Designing a nanobody against the HicA toxin

The target is HicA, the toxin of a toxin-antitoxin system from Dyadobacter.

Target sequence: MKARKSKDIQKALQKQGFESFTEKDHHQLHYLVVDGKKQAIFTYVGKAPLSPELMDTLSGQLQLSEEKMAESFFSGRLNPEKYVGMLREKEIIG

Starting nanobody, numbered sequentially along the chain: QVQLVETGGGLVQAGGSLRLSCVASGGLSDNLFVGWFRQAPGKERDFVAGIALRDGDTYYQDSVKGRFTISRDNAKNTVYLQMNSLKPEDTAVYYCKAQAILSPDNTDNVNVWGRGTLVTVSS

Co-folded model of the target and the binder:
């Protein structure tokens, strides 16, 4: 995985339907919302850049096992319907 | 390798209290986020409460704020969920999850669910 800045990670999460708790300033809990329902896919990230190894860990937490899809997710090129479709196909969400 | 076991579930009347325990074999690192989730029949797993073990920051779903308290005991490798003023809508299987906090000094990649414990709140 390519190393990434916190701002770019947060933009990618937001595009894919993740929401965060707004009352915390240091680390934020981000969780996936699909059709208004909170899903048990989440990550707890701070403001520091993530190394390639930490981006691999983050990708695993988001159920992104394929590196091409993970890079597309974080570059902002992945269609949100494709991400949610993958999760449904794998029966990770309903 | 971390494994999680939930205990403390059971049957309780509305207005009652229960304390759930999430016991981690292999230990609870300060590099983990530990969360409680619940799943009612026919519904998705929903977030209830979480704690970041490094700094003790806590997070609560709005529906449980003021009624539920998450805490930890590092000596016992345990995270607790104290549930007060229980309502029938709190009926669910409760799961704990431990997951690595993403920070530059963390090499941990823990990502595990417990098996769950049933909480039934009767009216």
């Amino acid at each position: 995985m390519k190393a990434r800045k916190s701002k770019d990670i947060q933009k990618a999460l937001q595009k894919q339907g993740f929401e965060s708790f707004t009352e915390k300033d240091h680390h934020q809990l981000h969780y996936l919302v699909v059709d208004g329902k909170k899903q048990a896919i989440f990550t707890y990230v701070g403001k520091a850049p993530l190394s390639p190894e930490l981006m691999d860990t983050l990708s695993g937490q988001l159920q992104l096992s394929e590196e091409k899809m993970a890079e597309s997710f974080f570059s902002g090129r992945l269609n949100p319907e494709k991400y949610v479709g993958m999760l449904r196909e794998k029966e990770i969400i309903g | 390798q971390v494994q999680l076991v939930e205990t403390g579930g059971g049957l309780v009347q509305a207005g009652g209290s229960l304390r759930l325990s999430c016991v981690a074999s292999g230990g609870l690192s300060d590099n983990l986020f530990v969360g409680w989730f619940r799943q009612a029949p026919g519904k998705e797993r929903d977030f209830v409460a979480g704690i970041a073990l490094r700094d003790g920051d806590t997070y609560y779903q709005d529906s449980v704020k003021g009624r539920f308290t998450i805490s930890r005991d590092n000596a016992k490798n345990t995270v607790y969920l104290q549930m007060n003023s229980l309502k029938p809508e709190d009926t669910a299987v409760y799961y704990c999850k431990a997951q690595a906090i993403l920070s530059p000094d963390n090499t941990d990649n823990v990502n595990v669910w417990g098996r769950g414990t049933l909480v039934t709140v009767s009216s």

Every structure and binding outcome described here is a computed prediction, not a measurement.

1. Does Phe33Asp/Asp55Asn/Leu102Phe give the nanobody better affinity than the starting design has? No, predicted affinity is far poorer. In the starting binder, Phe33 of CDR1 rests on the target's Leu29, Phe42 and Tyr44, while Asp55 of CDR2 only grazes Tyr44. Leu102 of CDR3 pairs its backbone with that of Tyr44 and nestles among the target's Val45, Leu50, Thr57, Leu58 and Gln61. The variant has no reliable pose, though added charge and bulk at two largely hydrophobic sites are plausible causes. The starting design remains the current lead.

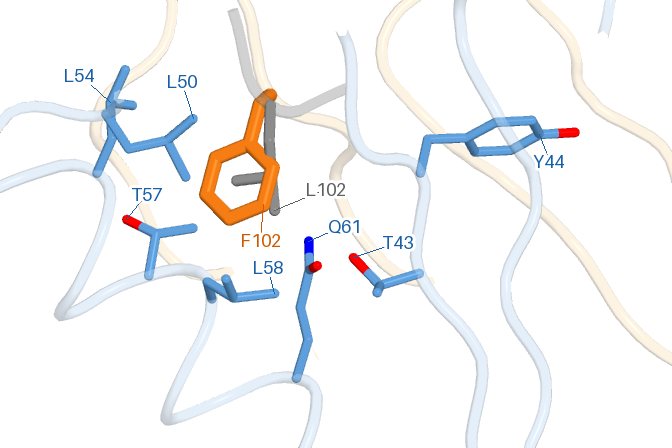
Leu102Phe near the target's Tyr44, Leu50 and Leu58, with the old side chain gray, the new one orange and target residues blue. In every panel, a dashed line is a polar contact in that particular model; the text counts only contacts that most of the models share.

2. Is Phe33Ser/Ala100Leu likely to be harmful to binding? Yes, it is predicted to be very harmful. The binder's small, polar Ser33 reaches the target's Tyr44 but no longer Leu29 or Phe42, and binder Tyr59 loses its hydrogen bond to Tyr44. In CDR3, Leu100 keeps alanine's backbone hydrogen bond to target Gln61, so the missing aromatic ring is the likelier cause.

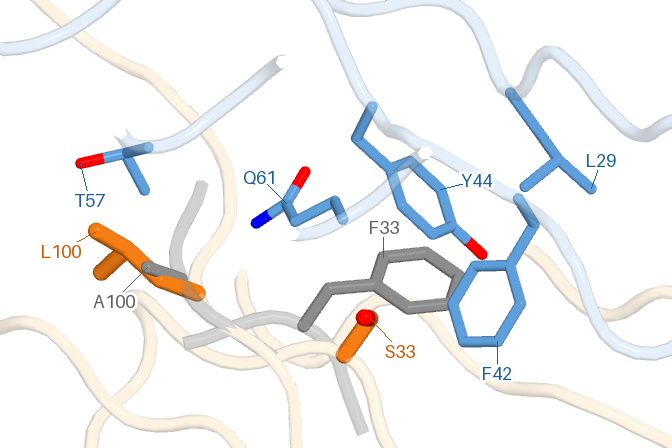
Phe33Ser/Ala100Leu with the target's Leu29, Phe42, Tyr44 and Gln61.

3. In which direction does binding move with Ile101Thr/Pro104Ala/Asp108Glu? In neither: predicted binding is about the same, and the current lead stays. Within CDR3, Thr101 keeps isoleucine's contact with the target's Tyr44 and adds His27, while Ala104 loosens proline's contact with Ala48. Binder position 108 only brushes target Thr57 with either acid. Small gains and losses may cancel.

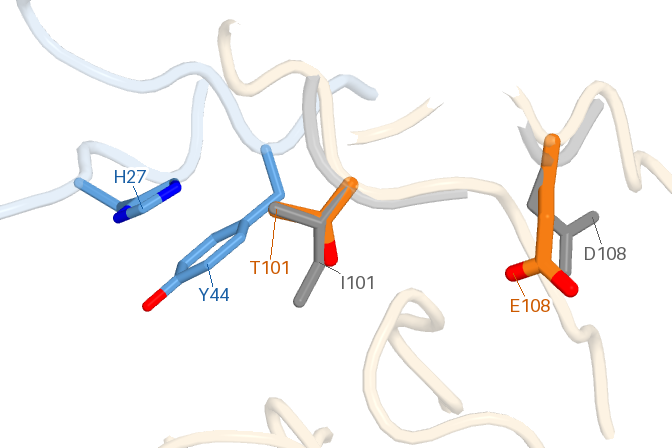
Ile101Thr/Asp108Glu with the target's His27 and Tyr44.

4. How does Ile101Asp/Asn111Asp alter the way the binder recognises the target? Predicted recognition worsens. The binder's Asp101 still lies against target Tyr44, and CDR3 position 111 stays at the fringe, near target Gln61. The contacts hardly change, but both mutations add negative charge without gaining a salt bridge, which may make shedding water costly.

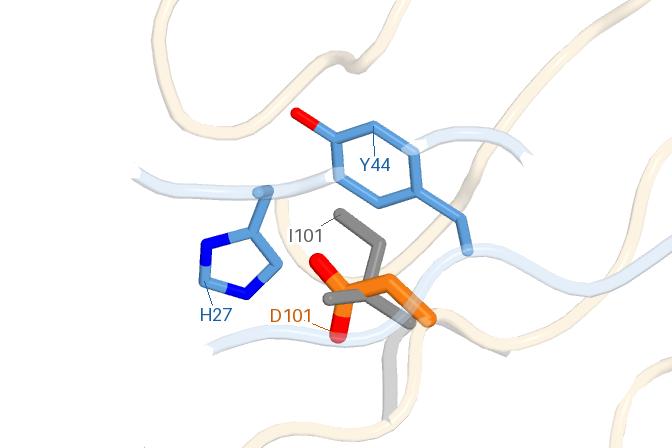
Ile101Asp beside the target's His27 and Tyr44.

5. Does Ala100Pro/Ile101Leu/Asn109Asp improve on the current lead's affinity? No, the computed affinity is much poorer. The binder's Pro100 keeps the backbone hydrogen bond to target Gln61, and Leu101 still meets Tyr44. However, binder Gln99 loses its own hydrogen bond to Gln61, and Asp109 gives up a faint contact with target Thr57. Proline's restricted backbone may strain CDR3, although nothing here separates the mutations.

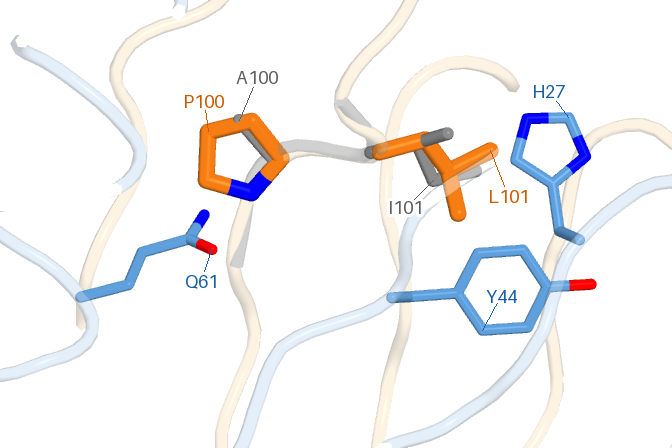
Ala100Pro/Ile101Leu with the target's His27, Tyr44 and Gln61.

6. Is Gln99Tyr/Leu102Lys likely to hurt binding? Yes, severely, according to the prediction, which yields no dependable pose. In the current lead, Gln99 hydrogen-bonds to the target's Gln61 and the backbone of Phe42, an arrangement that a bulky tyrosine is unlikely to copy. Lysine at binder position 102 would bring a charge toward the target's Leu50 and Leu58, where it may lack a partner.

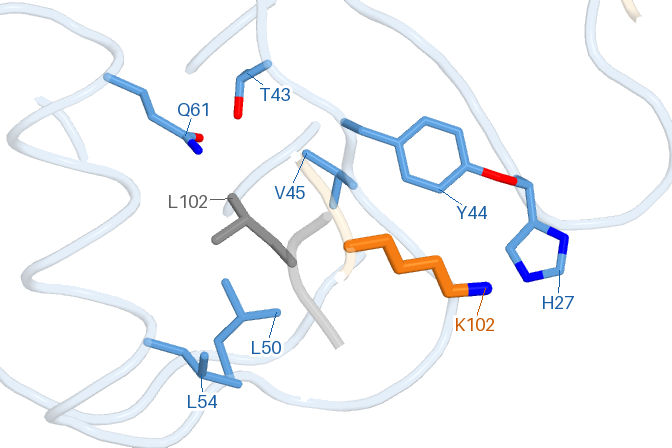
Leu102Lys with the target's Tyr44, Val45, Leu50 and Gln61.

7. Which way does binding go with Phe33Glu/Pro104Gly/Asn111Leu? Sharply downward, in the model. The binder's Glu33 meets the target's Phe42 and Tyr44 but loses Leu29, flexible Gly104 only skims Ala48, and Leu111 remains peripheral. Binder Tyr59 also loses its contact with target Lys24 and its hydrogen bond to Tyr44. A carboxylate against aromatic rings is probably a poor substitute for phenylalanine.

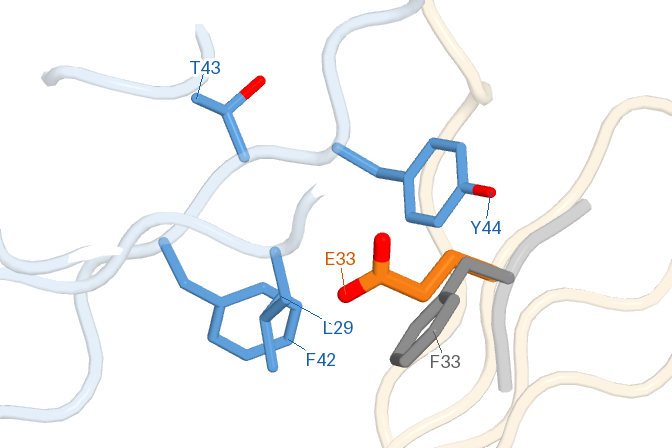
Phe33Glu with the target's Leu29, Phe42 and Tyr44.

8. How does Ala52Ile/Asn111Leu affect recognition of the target? Predicted recognition improves, and this variant becomes the current lead. In CDR2, Ile52 offers the target's Tyr44 a larger hydrophobic surface than alanine does, while Leu111 lightly touches target Gly60, Gln61 and Gln63. In the binder's framework, Asp46 gains a salt bridge to target Lys37, and Glu44 and Phe47 reach Gly94 and Phe42 respectively. These gains seem to outweigh losses that include Tyr44's contact with binder Phe33 and its hydrogen bond to binder Tyr59.

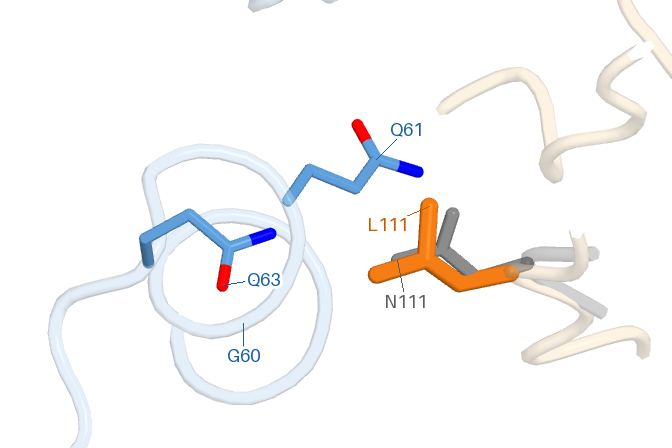
Asn111Leu near the target's Gly60, Gln61 and Gln63.

9. Does Ser103Gly/Asn109Pro give better affinity than the current lead has? No, modelled affinity falls a long way. The binder's Pro109 makes firmer contact with target Thr57, and Gly103, like serine, only grazes Leu54. But binder Leu102 loses its backbone pairing with target Tyr44, and framework Trp113 leaves Ala40. Loosening CDR3 at one point and stiffening it at another may pull it out of register.

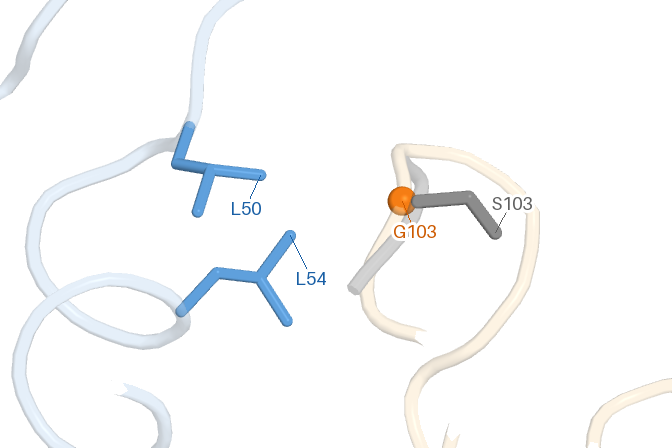
Ser103Gly near the target's Leu50 and Leu54.

10. Is Gln99Leu/Ile101Val likely to be harmful? No, it is predicted to be beneficial, and both mutations join the current lead. The binder's Leu99 trades glutamine's hydrogen bonds for packing against the target's Phe42 and Thr43. Val101 keeps Tyr44 and adds His27 and Val45. The pose shifts: binder Phe33 regains Tyr44 as Ile52 leaves it, and binder Glu44 reaches target Ile92 and Ile93. Compact hydrophobic side chains may let CDR3 sit more snugly on this strand.

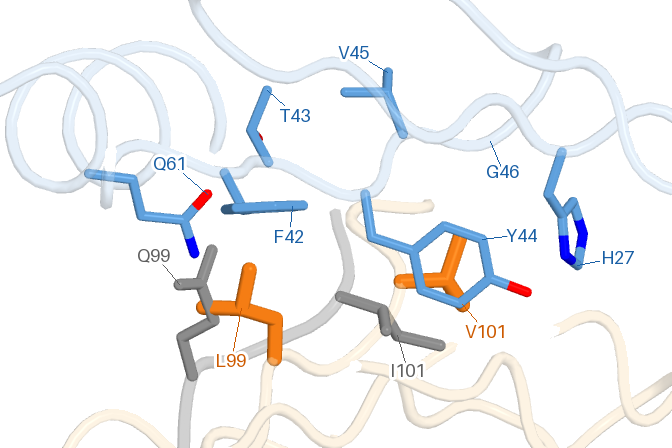
Gln99Leu/Ile101Val with the target's His27, Phe42, Thr43, Tyr44 and Val45.

11. In which direction does Ile52Arg/Leu102Phe move binding? Steeply downward in the prediction, with no trustworthy pose. In the current lead, Ile52 now lies on the target's Phe21, Glu23 and Leu29, and Leu102 pairs its backbone with both Tyr44 and Gly46. Arginine may be too long and polar for the first site, despite the nearby glutamate, and phenylalanine too broad for the second.

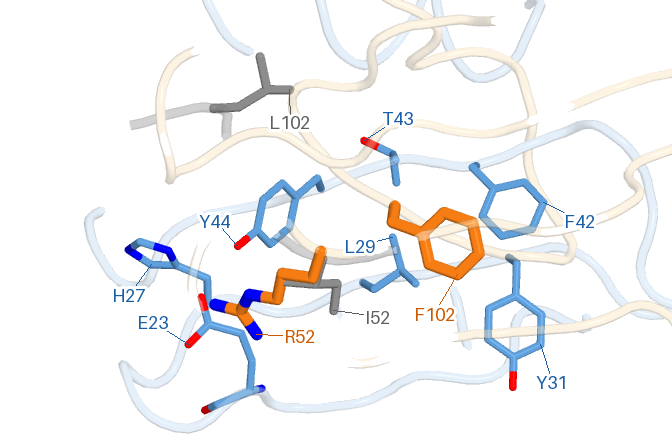
Ile52Arg/Leu102Phe laid onto the earlier design's pose, with the target's Glu23, Leu29, Phe42 and Tyr44.

12. What does Phe33Met/Asp57Ala do to recognition? Predicted recognition worsens greatly. The binder's Met33 keeps only Leu29 of phenylalanine's target partners, and Ala57 in CDR2 loses aspartate's contact with target Phe21. The pose shifts, and the salt bridge from binder Asp46 to target Lys37 breaks. Hydrophobicity alone may not be enough at position 33, where a flat ring can cover the target's Phe42 and Tyr44.

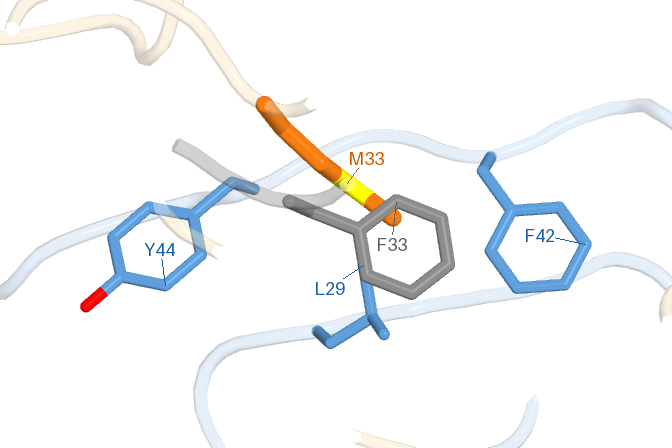
Phe33Met with the target's Leu29, Phe42 and Tyr44.

13. Does Asp57Phe/Leu102Ile raise affinity above the current lead's? No, it is expected to be far lower. The binder's Phe57 meets target His26 instead of Phe21. Ile102 touches more of the target's helix, adding Leu54 and Gln61, but loses the backbone bond to Gly46. The binder's framework also loses contacts with target Lys37 and Lys38. Touching more residues need not mean fitting better.

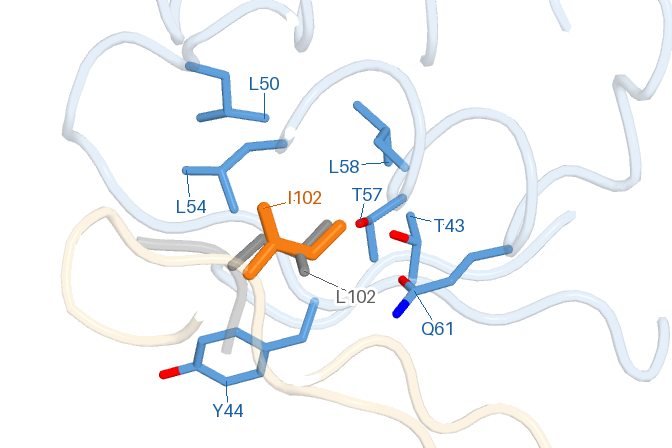
Leu102Ile with the target's Tyr44, Leu50, Leu54, Leu58 and Gln61.

14. Is Ile52Asp/Pro104Ile/Leu111Phe likely to harm binding? Yes, the predicted harm is large, and the variant finds no convincing pose. The binder's Asp52 would put a negative charge beside the target's Phe21, Leu29 and like-charged Glu23. The other mutations add bulk where binder Pro104 meets target Ala48 and binder Leu111 meets target Gln61. Any of them could contribute.

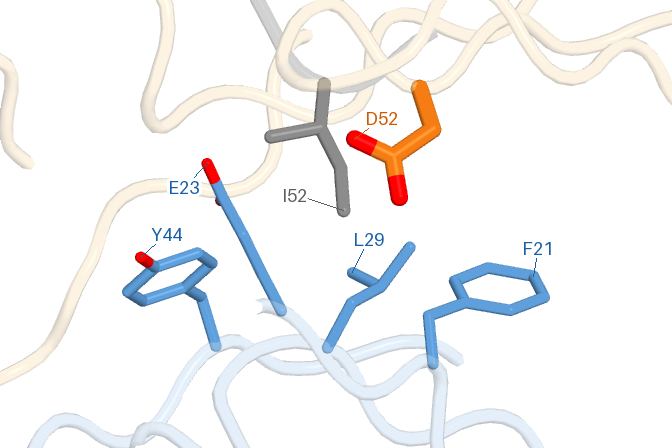
Ile52Asp with the target's Phe21, Glu23, Leu29 and Tyr44.

15. Which way does binding shift with Phe33Arg/Arg54Asn? Far downward, by prediction, and the pose is uncertain. In the current lead, Arg54 of CDR2 forms salt bridges with the target's Glu23 and Asp25, which neutral asparagine cannot make. The binder's Arg33 would also bring charge to the hydrophobic patch around target Phe42, so both sites probably suffer.

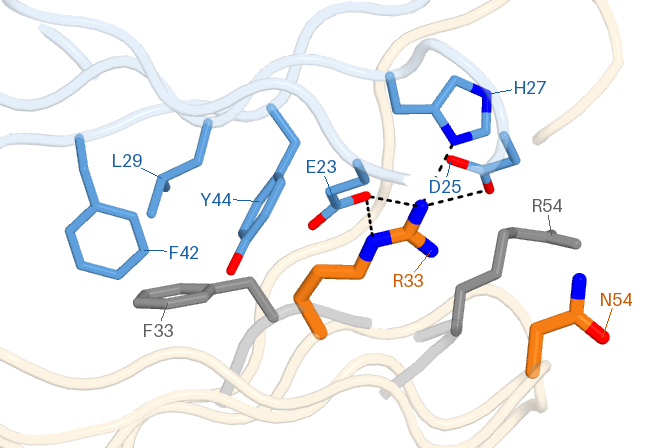
Phe33Arg/Arg54Asn with the target's Glu23, Asp25, Leu29, Phe42 and Tyr44.

16. How does Leu99Gln/Leu102Val change recognition? Modelled recognition becomes much worse. The binder's restored Gln99 hydrogen-bonds to the backbone of target Phe42 but gives up leucine's contact with Thr43. Val102 keeps both backbone bonds and leucine's packing partners, adding target Leu54. In CDR2, Ile52 loses target Phe21, Arg54 its salt bridge to Glu23, and Asp55 its contact with Lys24. The local contacts do not explain so large a drop.

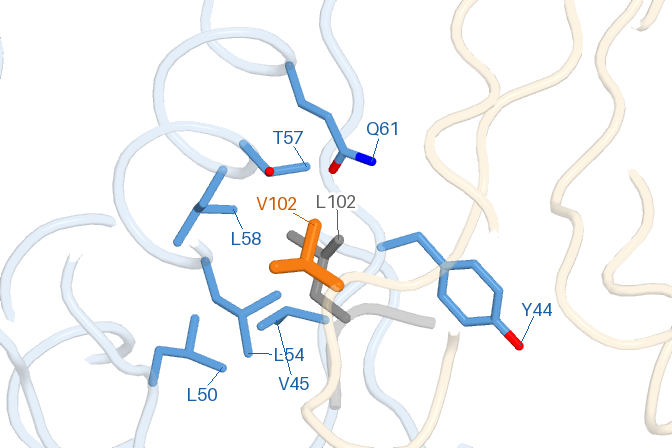
Leu102Val with the target's Tyr44, Leu50, Leu54, Thr57 and Leu58.

17. Does Asp57Glu/Tyr59Phe/Ala100Arg give better affinity than the current lead has? Yes, predicted affinity is better, and all three mutations are carried forward. The contacts do not reveal why: the binder's Glu57 still meets target Phe21, Phe59 still covers Phe21, Leu29 and Tyr31, and Arg100, like alanine, only brushes Tyr44. Binder Tyr59 has already lost its hydrogen bond to Tyr44, so removing its hydroxyl may suit this hydrophobic surface.

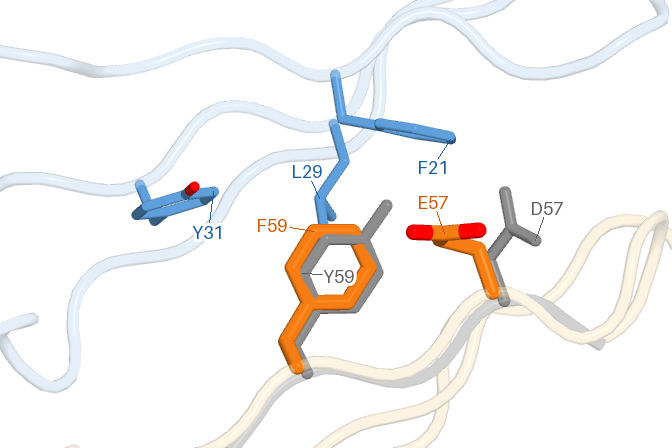
Asp57Glu/Tyr59Phe with the target's Phe21, Leu29 and Tyr31.

18. Is Leu99Phe/Ser103Val likely to be harmful? Yes, strongly so in the prediction, which gives no reliable pose. The binder's Leu99 fits against target Phe42 and Thr43, where a ring may be too large, as with tyrosine earlier. Binder Ser103 only skims target Leu50 and Leu54, but a branched valine could disturb the loop beside Leu102.

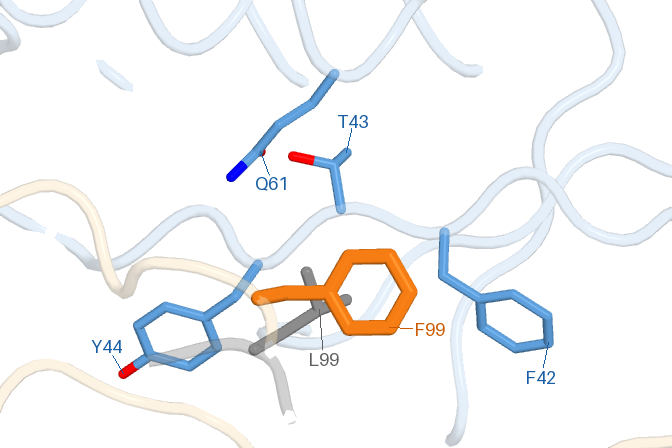
Leu99Phe with the target's Phe42, Thr43, Tyr44 and Gln61.

19. In which direction does binding move with Arg54Lys/Leu102Asp? Predicted binding deteriorates sharply. The binder's Asp102 keeps a backbone hydrogen bond to target Tyr44 but abandons Gly46, Leu50, Thr57 and Leu58, probably because a charge suits that pocket poorly. Lys54, though still positive, loses arginine's hold on target Lys24 and Asp25. The pose shifts, bringing binder Glu57 close to the like-charged target Glu23.

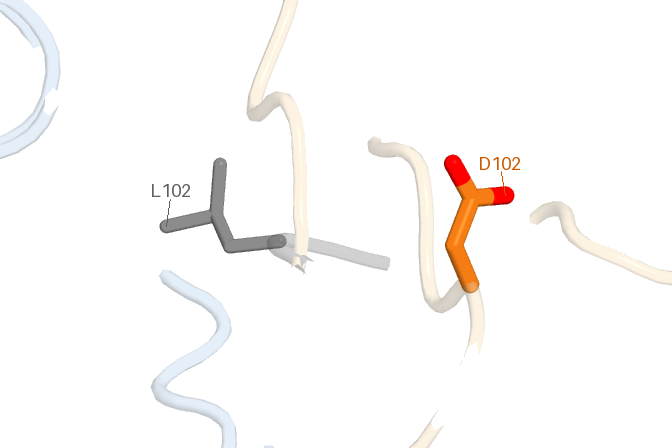
Leu102Asp, with the old binder laid onto the new pose and no target residue close enough to be drawn.

The best design overall comes from trial 17 and carries Ala52Ile/Asp57Glu/Tyr59Phe/Gln99Leu/Ala100Arg/Ile101Val/Asn111Leu. It is predicted to bind far better than the starting nanobody, with a confidently modelled interface.

Final sequence: QVQLVETGGGLVQAGGSLRLSCVASGGLSDNLFVGWFRQAPGKERDFVAGIILRDGETFYQDSVKGRFTISRDNAKNTVYLQMNSLKPEDTAVYYCKALRVLSPDNTDNVLVWGRGTLVTVSS

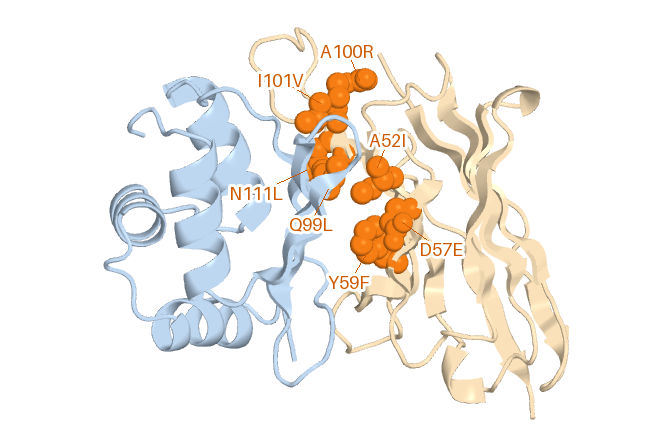
The whole final complex, with the target pale blue, the binder pale orange and side chains that differ from the start as orange spheres.

What does this target want from a binder? Mutations always come in groups here, so each preference is an inference. The predictions favor an aromatic Phe33 over the target's Leu29, Phe42 and Tyr44, and a Leu102 that packs against Leu50, Thr57 and Leu58 while pairing its backbone with Tyr44 and Gly46. Every variant replacing either residue fares far worse, even with a similar side chain.

Around these anchors, they favor hydrophobic binder residues of the right size: Leu99 and Val101 along the target's strand from Phe42 to Val45, and Ile52 and Phe59 over its Phe21 and Leu29. Charges suit the edges, with binder Arg54 at target Asp25 and binder Asp46 at target Lys37, and an acid at binder position 57 is worth keeping. The predictions argue against charges at binder positions 33, 52, 101 and 102, aromatic rings at 99 and 102, and glycine or proline substitutions that may reshape CDR3.